The target is a calcium-binding protein from Rhizobiaceae.

Target sequence: MANINGNNKANTLRGTSGHDDIEGRGGDDRLFGRGGNDDLEGGDGNDVLDGGGGRNDLEGGLGNDVFIFRKGKTDIDDFGRGNDTVKIDRDLGVDNFRELMALAKSVDGGEDVLIDFGRHELRFEDTKLSDLKASDFDFI

Starting nanobody, numbered sequentially along the chain: EVQLVESGGGLVQAGESLRLSCAASGSISSAIVMGWYRQPPGKQREGVAAITKSDNTKYAESVKGRFAISKANAKNTVYLQMNSLRPEDTAVYYCKVSLRGSRYWGQGTQVTVSS

Predicted starting complex, target first:
């Protein structure tokens, strides 16, 4: 387990192939978990979080954060605390919000949203389906 | 390569129904998402309906309750049942099939709804 911490300036922080804890703190940061099961916390500022493969927990923090999802299983803990955006890799088989929402379902008694791509999963904790809007997503 | 061919379009009066078919030249059982899009005269193409491998569906608000998307994997065909048609449904309708890494579009079929 690597513990990687930024400072109050813009930082680019890269994990390892193992289980990593990455904290951007202040500033507009870019956090990359790479392989393994990673915990990423953006902190204050407008951050970019890419958990990479494996099972990852992402927290954007304050500010307008960007979450990148390409593969694996990712939990976003605090979507919408700011004006956040999720970038969805089109290699997952969807090209727009309508197609994405066709894969989405309310889970955990209505407390969470799960988007099920089969082998890959994206979960929004403490989020209702109606909270997600087309403007929240970019397809890359 | 999968080829998609739409059929079932035509001229109808408001309130009537049409059923569109999209025949695929190969298996669609592995598709991630399949759907119908339309391009009204002078407008950009817009999404109408989507269906997943597990038969979960989503619709544009303007067609919800009137249109129904379905599929028959054994026939490699996606359908759009269009009920209670309105003049604003006039458009060229396109079928789309998304596989991992690949996208296929049909040539389109014209639907014209007169008042």
């Amino acid at each position: 387990m690597a513990n990687i911490n930024g400072n109050n300036k813009a930082n680019t922080l890269r994990g390892t192939s193992g289980h990593d804890d990455i904290e951007g703190r202040g500033g507009d940061d870019r956090l990359f978990g790479r392989g393994g099961n990673d915990d990423l916390e953006g902190g204050d500022g407008n951050d970019v979080l890419d958990g990479g493969g494996g099972r990852n927990d992402l927290e954007g923090g304050l500010g307008n954060d960007v979450f990148i999802f390409r593969k694996g299983k990712t939990d976003i803990d605090d979507f919408g605390r700011g004006n956040d955006t999720v970038k969805i890799d089109r290699d997952l088989g969807v090209d727009n919000f309508r197609e994405l929402m066709a894969l989405a379902k309310s889970v955990d008694g209505g407390e969470d949203v799960l988007i099920d791509f089969g082998r890959h999963e994206l979960r929004f904790e403490d989020t209702k389906l109606s909270d997600l809007k087309a403007s929240d997503f970019d397809f890359i | 390569e999968v080829q998609l061919v739409e059929s079932g379009g035509g001229l109808v009066q408001a309130g009537e129904s049409l059923r569109l078919s999209c025949a695929a030249s190969g298996s669609i059982s592995s598709a991630i998402v399949m759907g119908w899009y339309r391009q009204p005269p002078g407008k950009q193409r817009e999404g109408v309906a989507a269906i997943t491998k597990s038969d979960n569906t989503k619709y544009a608000e303007s067609v919800k309750g009137r249109f129904a998307i379905s599929k028959a994997n054994a026939k490699n065909t996606v359908y759009l049942q269009m009920n209670s048609l309105r003049p604003e449904d006039t458009a060229v309708y396109y079928c789309k099939v998304s596989l991992r890494g690949s996208r296929y579009w049909g040539q389109g079929t014209q639907v014209t709804v007169s008042s």

All structures here are computer models, and their effects on binding are predicted, not measured.

The first design is I32K+L99F+R100I. Binder I32, in CDR1, rests against target G93 and L103, while L99 and R100 in CDR3 only graze the target, at G93 and at D91 and H120 respectively. Relative to the starting nanobody, these mutations make the predicted interaction weaker. No reliable pose emerges. A charged lysine beside a greasy leucine is a plausible cost, though any of the three could be responsible.

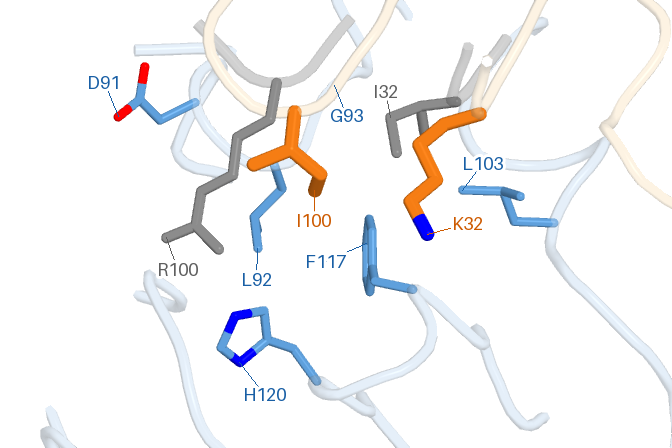
I32K and R100I near target G93, L103 and H120, with old side chains gray, new ones orange and target residues blue. These views use one predicted model apiece and draw its polar contacts as dashes; the description keeps to bonds found in a majority of the models.

Next comes Y59I+K96E. Binder Y59, in CDR2, brushes target R98, and K96, in CDR3, forms salt bridges with target D95 and E99. The predicted verdict is that binding worsens greatly. The model cannot place this variant with confidence, but the likely trouble is charge reversal: a glutamate would face two carboxylates that previously paired with lysine.

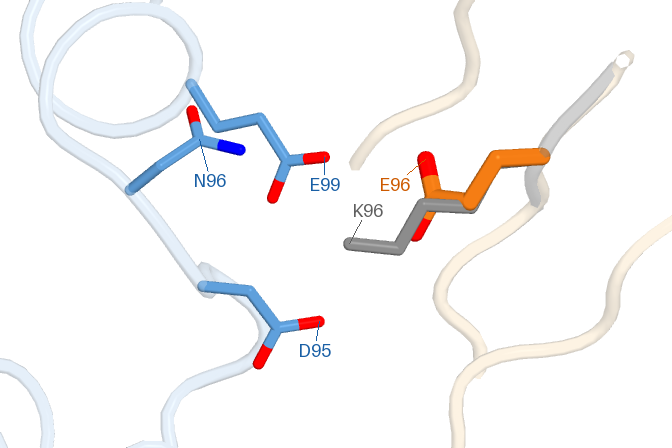
K96E laid onto the earlier pose, beside target D95, N96 and E99.

I32L+V33T+N56Y also builds on the starting nanobody. Binder I32 contacts target G93 and L103, V33 lies against E99, and N56 in CDR2 hydrogen-bonds to the backbone of A102. This is likely a poorer binder than the best design so far. Its placement is uncertain. Threonine adds polarity to a packing position, and tyrosine may not preserve the hydrogen bond, but their effects cannot be separated.

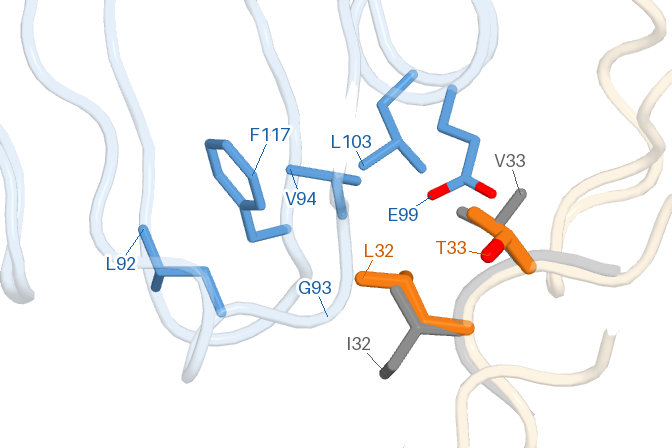
I32L and V33T laid onto the earlier pose, near target G93, E99 and L103.

In K58S+K96R+L99Y, binder K58 starts out against target M101 and A102, K96 pairs with D95 and E99, and L99 skims G93. If you make these mutations, predicted binding goes down. There is no dependable pose to inspect. Serine lacks the long chain that lysine packs with, and arginine keeps the charge while changing its shape, so either could contribute, as could the tyrosine.

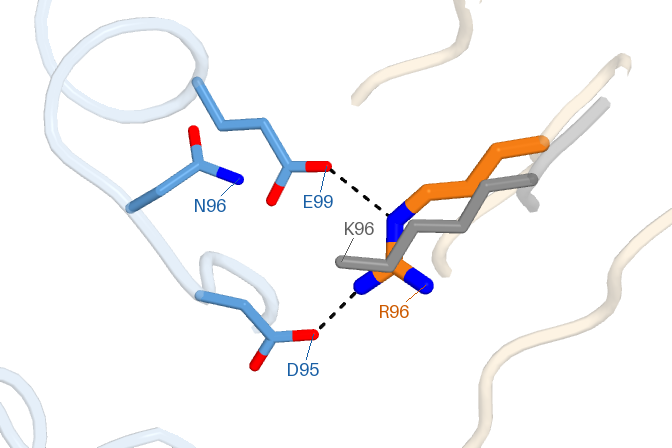
K96R beside target D95, N96 and E99.

A50T+L99T changes two lightly engaged binder residues: A50 sits at the edge of target R98, E99 and A102, and L99 at the edge of G93. There is reason to expect that the pair makes binding weaker. The model settles on no clear arrangement, and such faint original contacts do not explain the loss. The starting nanobody remains the best design so far.

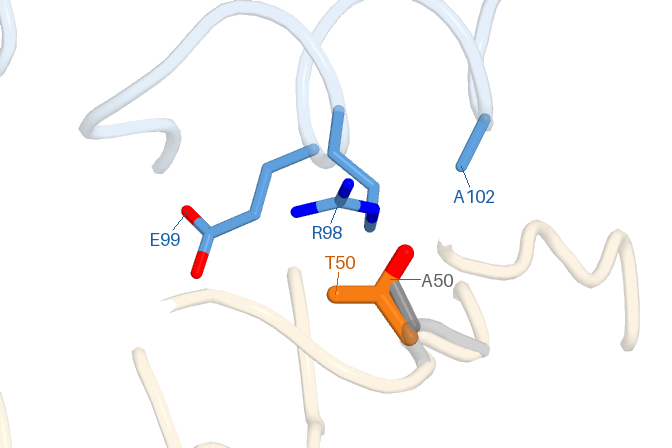
A50T laid onto the earlier pose, near target R98, E99 and A102.

I32L+R100P+G101D alters binder I32, which touches target G93 and L103, along with R100, which grazes D91 and H120, and G101, which grazes D91. The combination is predicted to stabilize binding, and all three mutations are carried forward. L32 keeps both contacts and also reaches target F117, suggesting that leucine's shape suits this hydrophobic patch. P100 makes only light contacts but may stiffen CDR3, while D101 sits near the like charge of target D91. No single mutation can take the credit, particularly since I32L also appeared in a design predicted to be weaker.

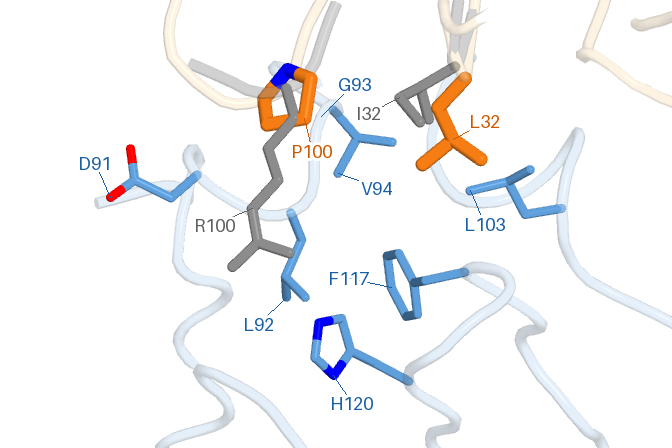
I32L and R100P near target D91, G93, L103, F117 and H120.

R103H is a single mutation in CDR3. Binder R103 forms a salt bridge with target D95, packs against G93 and D95, and hydrogen-bonds to the backbone of R90, despite lying near that residue's positive charge. Relative to the best design so far, histidine makes the predicted interaction much weaker. No trustworthy pose results. Histidine is shorter and mostly uncharged, so it probably cannot serve both the carboxylate and the backbone.

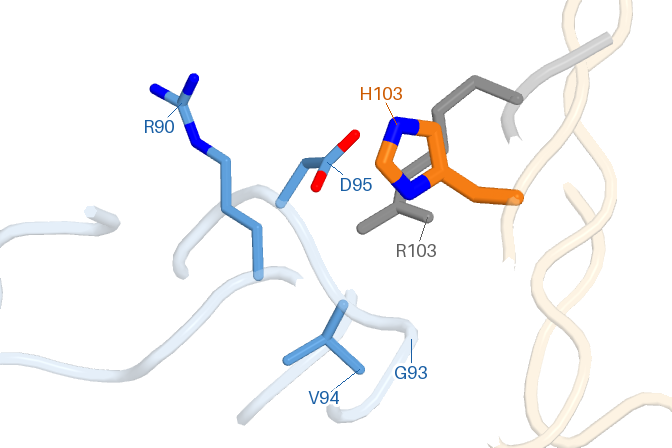
R103H near target R90, G93, V94 and D95.

R103Y replaces the same binder arginine, with its links to target R90, G93 and D95. The computed verdict is that binding worsens sharply. The binder again has no well-defined position. Tyrosine offers bulk and a hydrogen-bonding hydroxyl but no positive charge, so both substitutions suggest that arginine's charge and reach matter here.

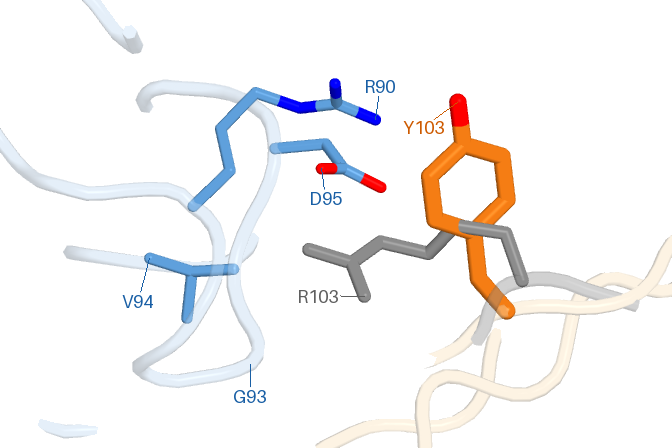
R103Y laid onto the earlier pose, near target R90, G93, V94 and D95.

T52F+N56M+K58W remodels CDR2. Binder T52 lies against target A102 and L103, N56 now only brushes A102, and K58 lies against M101 and A102. The result is likely a poorer binder than the best design so far. The pose shifts: F52 keeps only A102, M56 finds no steady partner, W58 moves to target R98, and binder V33 loses its contact with L103. CDR3 gains hydrogen bonds to target G93 and L92 and a salt bridge to R119, apparently without compensating. The larger side chains may keep the binder from sitting closely on the target helix.

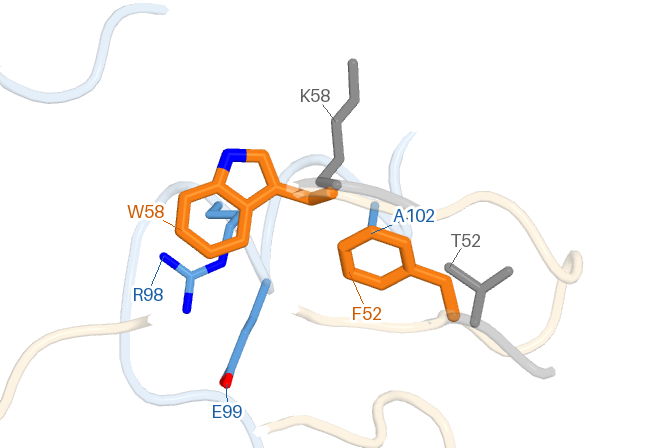
K58W and T52F near target R98, E99 and A102, with the old binder laid onto the new pose.

In L32K+V33W+Y59W, binder L32 begins against target G93, L103 and F117, V33 against E99 and L103, and Y59 in slight contact with R98. If you make these mutations, predicted binding falls a long way. The model yields no convincing complex. Lysine would bring charge into the hydrophobic patch, and tryptophan may be too large at 33, although neither is tested alone.

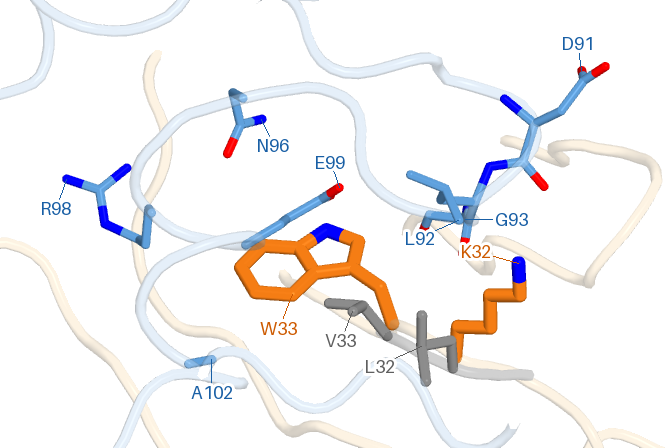
L32K and V33W laid onto the earlier pose, near target G93, E99 and A102.

N56D+K96R+R103P changes binder N56, which skims target A102, and two charged anchors: K96, paired with D95 and E99, and R103, bonded to D95 and the R90 backbone. There is reason to expect much weaker binding. The pose is unresolved. Proline can make neither of R103's polar bonds, which fits the other substitutions there and leaves the effect of K96R unclear.

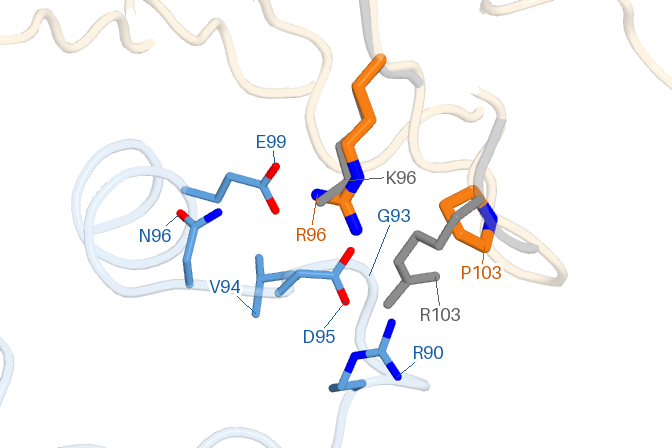
K96R and R103P laid onto the earlier pose, near target R90, D95 and E99.

L99N replaces a binder leucine that makes only a glancing contact with target G93. It is predicted to stabilize binding and joins the best design so far. N99 touches G93 just as lightly, while elsewhere binder K58 gains packing against target R98. The local contacts do not explain the gain. Asparagine may favor a useful loop shape; polarity alone is a doubtful explanation, since threonine here was part of a design predicted to be weaker.

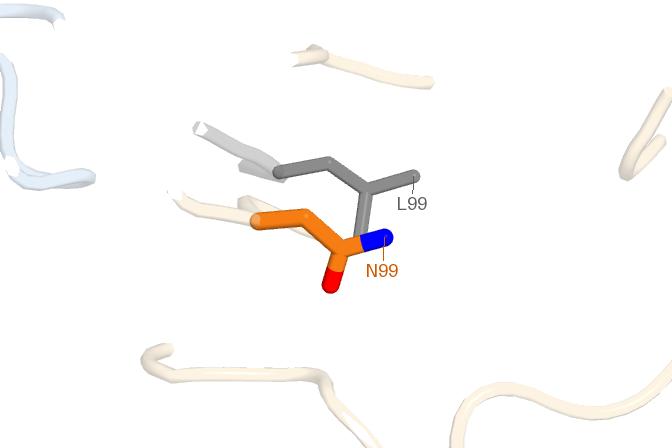
L99N, with no target residue close enough to be drawn.

V33I+T52V changes binder V33, which rests on target E99 and L103, and T52, which rests on A102 and L103. Relative to the best design so far, the pair makes the predicted interaction stronger, and both are kept. I33 extends its contacts to target V94, and V52 retains both partners with a methyl in place of a hydroxyl. Binder S98 gains packing and a backbone hydrogen bond at target G93, and P100 meets H120, while L32 and R103 let go of G93. Modest additions of nonpolar surface probably fit this face well, though the two mutations cannot be credited separately.

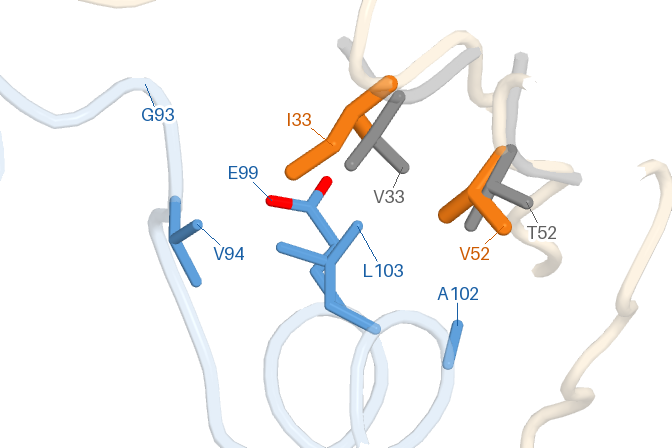
V33I and T52V near target V94, E99, A102 and L103.

Y59F removes the hydroxyl from a binder tyrosine that lightly touches target R98. The predicted verdict is that binding holds steady, so the mutation is not kept. F59 hydrogen-bonds to R98 through its backbone, which needs no particular side chain. The hydroxyl appears to contribute little.

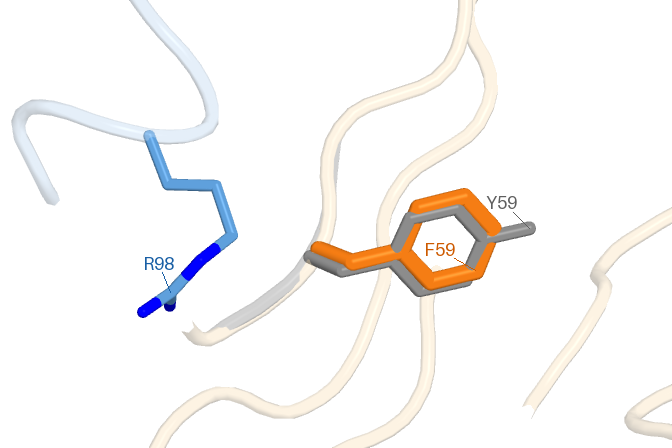
Y59F beside target R98.

V52P replaces the binder valine lying against target A102 and L103. This design is likely on par with the best design so far, which keeps its valine. P52 touches only A102, and binder I33 loses target V94 and L103, while L32 regains G93 and R103 packs against D95. These gains and losses may roughly cancel.

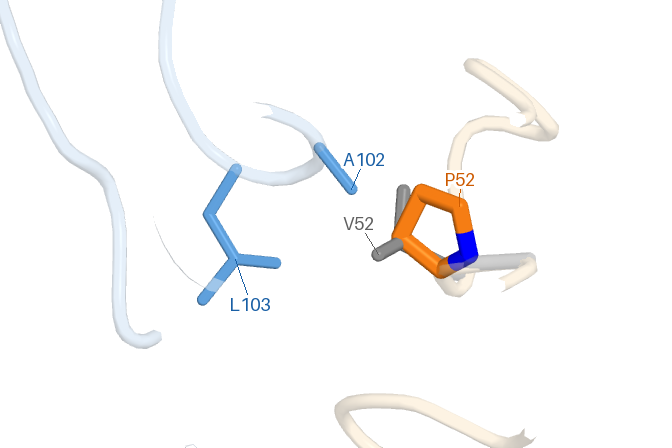
V52P beside target A102 and L103.

L32Y+N99Y changes binder L32, nestled against target L103 and F117, and N99, which grazes D91, L92 and G93. If you make both mutations, predicted binding drops steeply. No credible pose is found. Two large rings may crowd the interface or distort the loops, and either could be responsible.

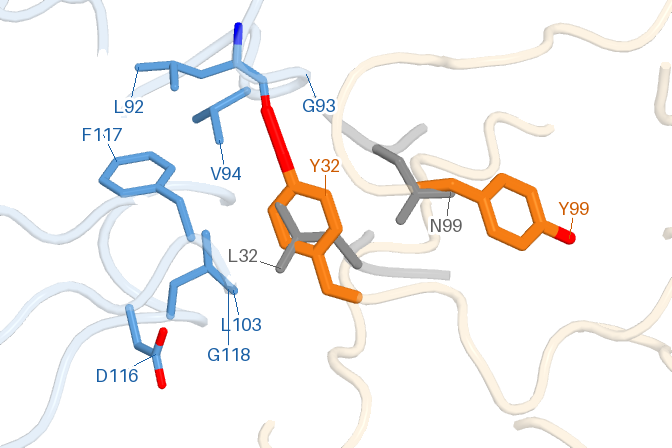
L32Y and N99Y near target L92, G93, L103 and F117.

The best design overall carries I32L+V33I+T52V+L99N+R100P+G101D. It is predicted to bind far better than the starting nanobody, with moderate confidence in its modelled interface.

Final sequence: EVQLVESGGGLVQAGESLRLSCAASGSISSALIMGWYRQPPGKQREGVAAIVKSDNTKYAESVKGRFAISKANAKNTVYLQMNSLRPEDTAVYYCKVSNPDSRYWGQGTQVTVSS

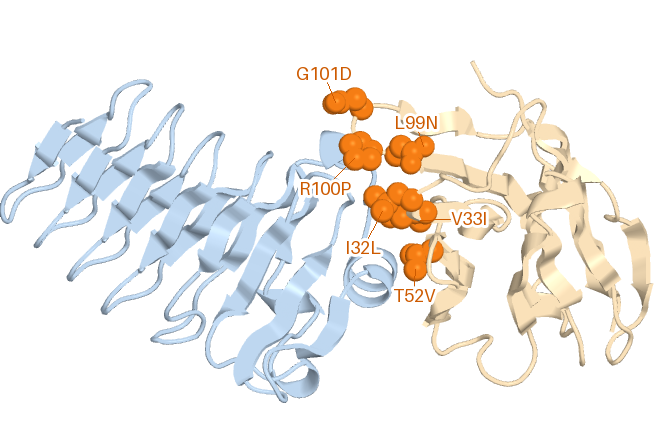
The whole final complex, with the target pale blue, the binder pale orange and side chains that differ from the start as orange spheres.

The predictions favor a binder that combines positive charge with compact hydrophobic packing. Binder K96 pairs with target D95 and E99, and R103 with D95 and the R90 backbone; R103 has the clearest support, from single mutations. Aliphatic side chains at binder 32, 33 and 52 cover target V94, A102, L103 and F117, with K58 lying along R98, M101 and A102. Binder Y37 supplies hydrogen bonds to target N96 and E99, and N56 to the A102 backbone.

In CDR3, the predictions favor asparagine at 99, alongside S98 bonded to the target G93 backbone, P100 against L92 and H120, and D101 paired with R119. Binder 59 tolerates phenylalanine and 52 tolerates proline. The predictions argue against removing the positive charge at 103 and, less firmly because those mutations came in groups, against an acid at 96, lysine at 32, or bulky aromatics at 32, 33, 52, 58 and 99.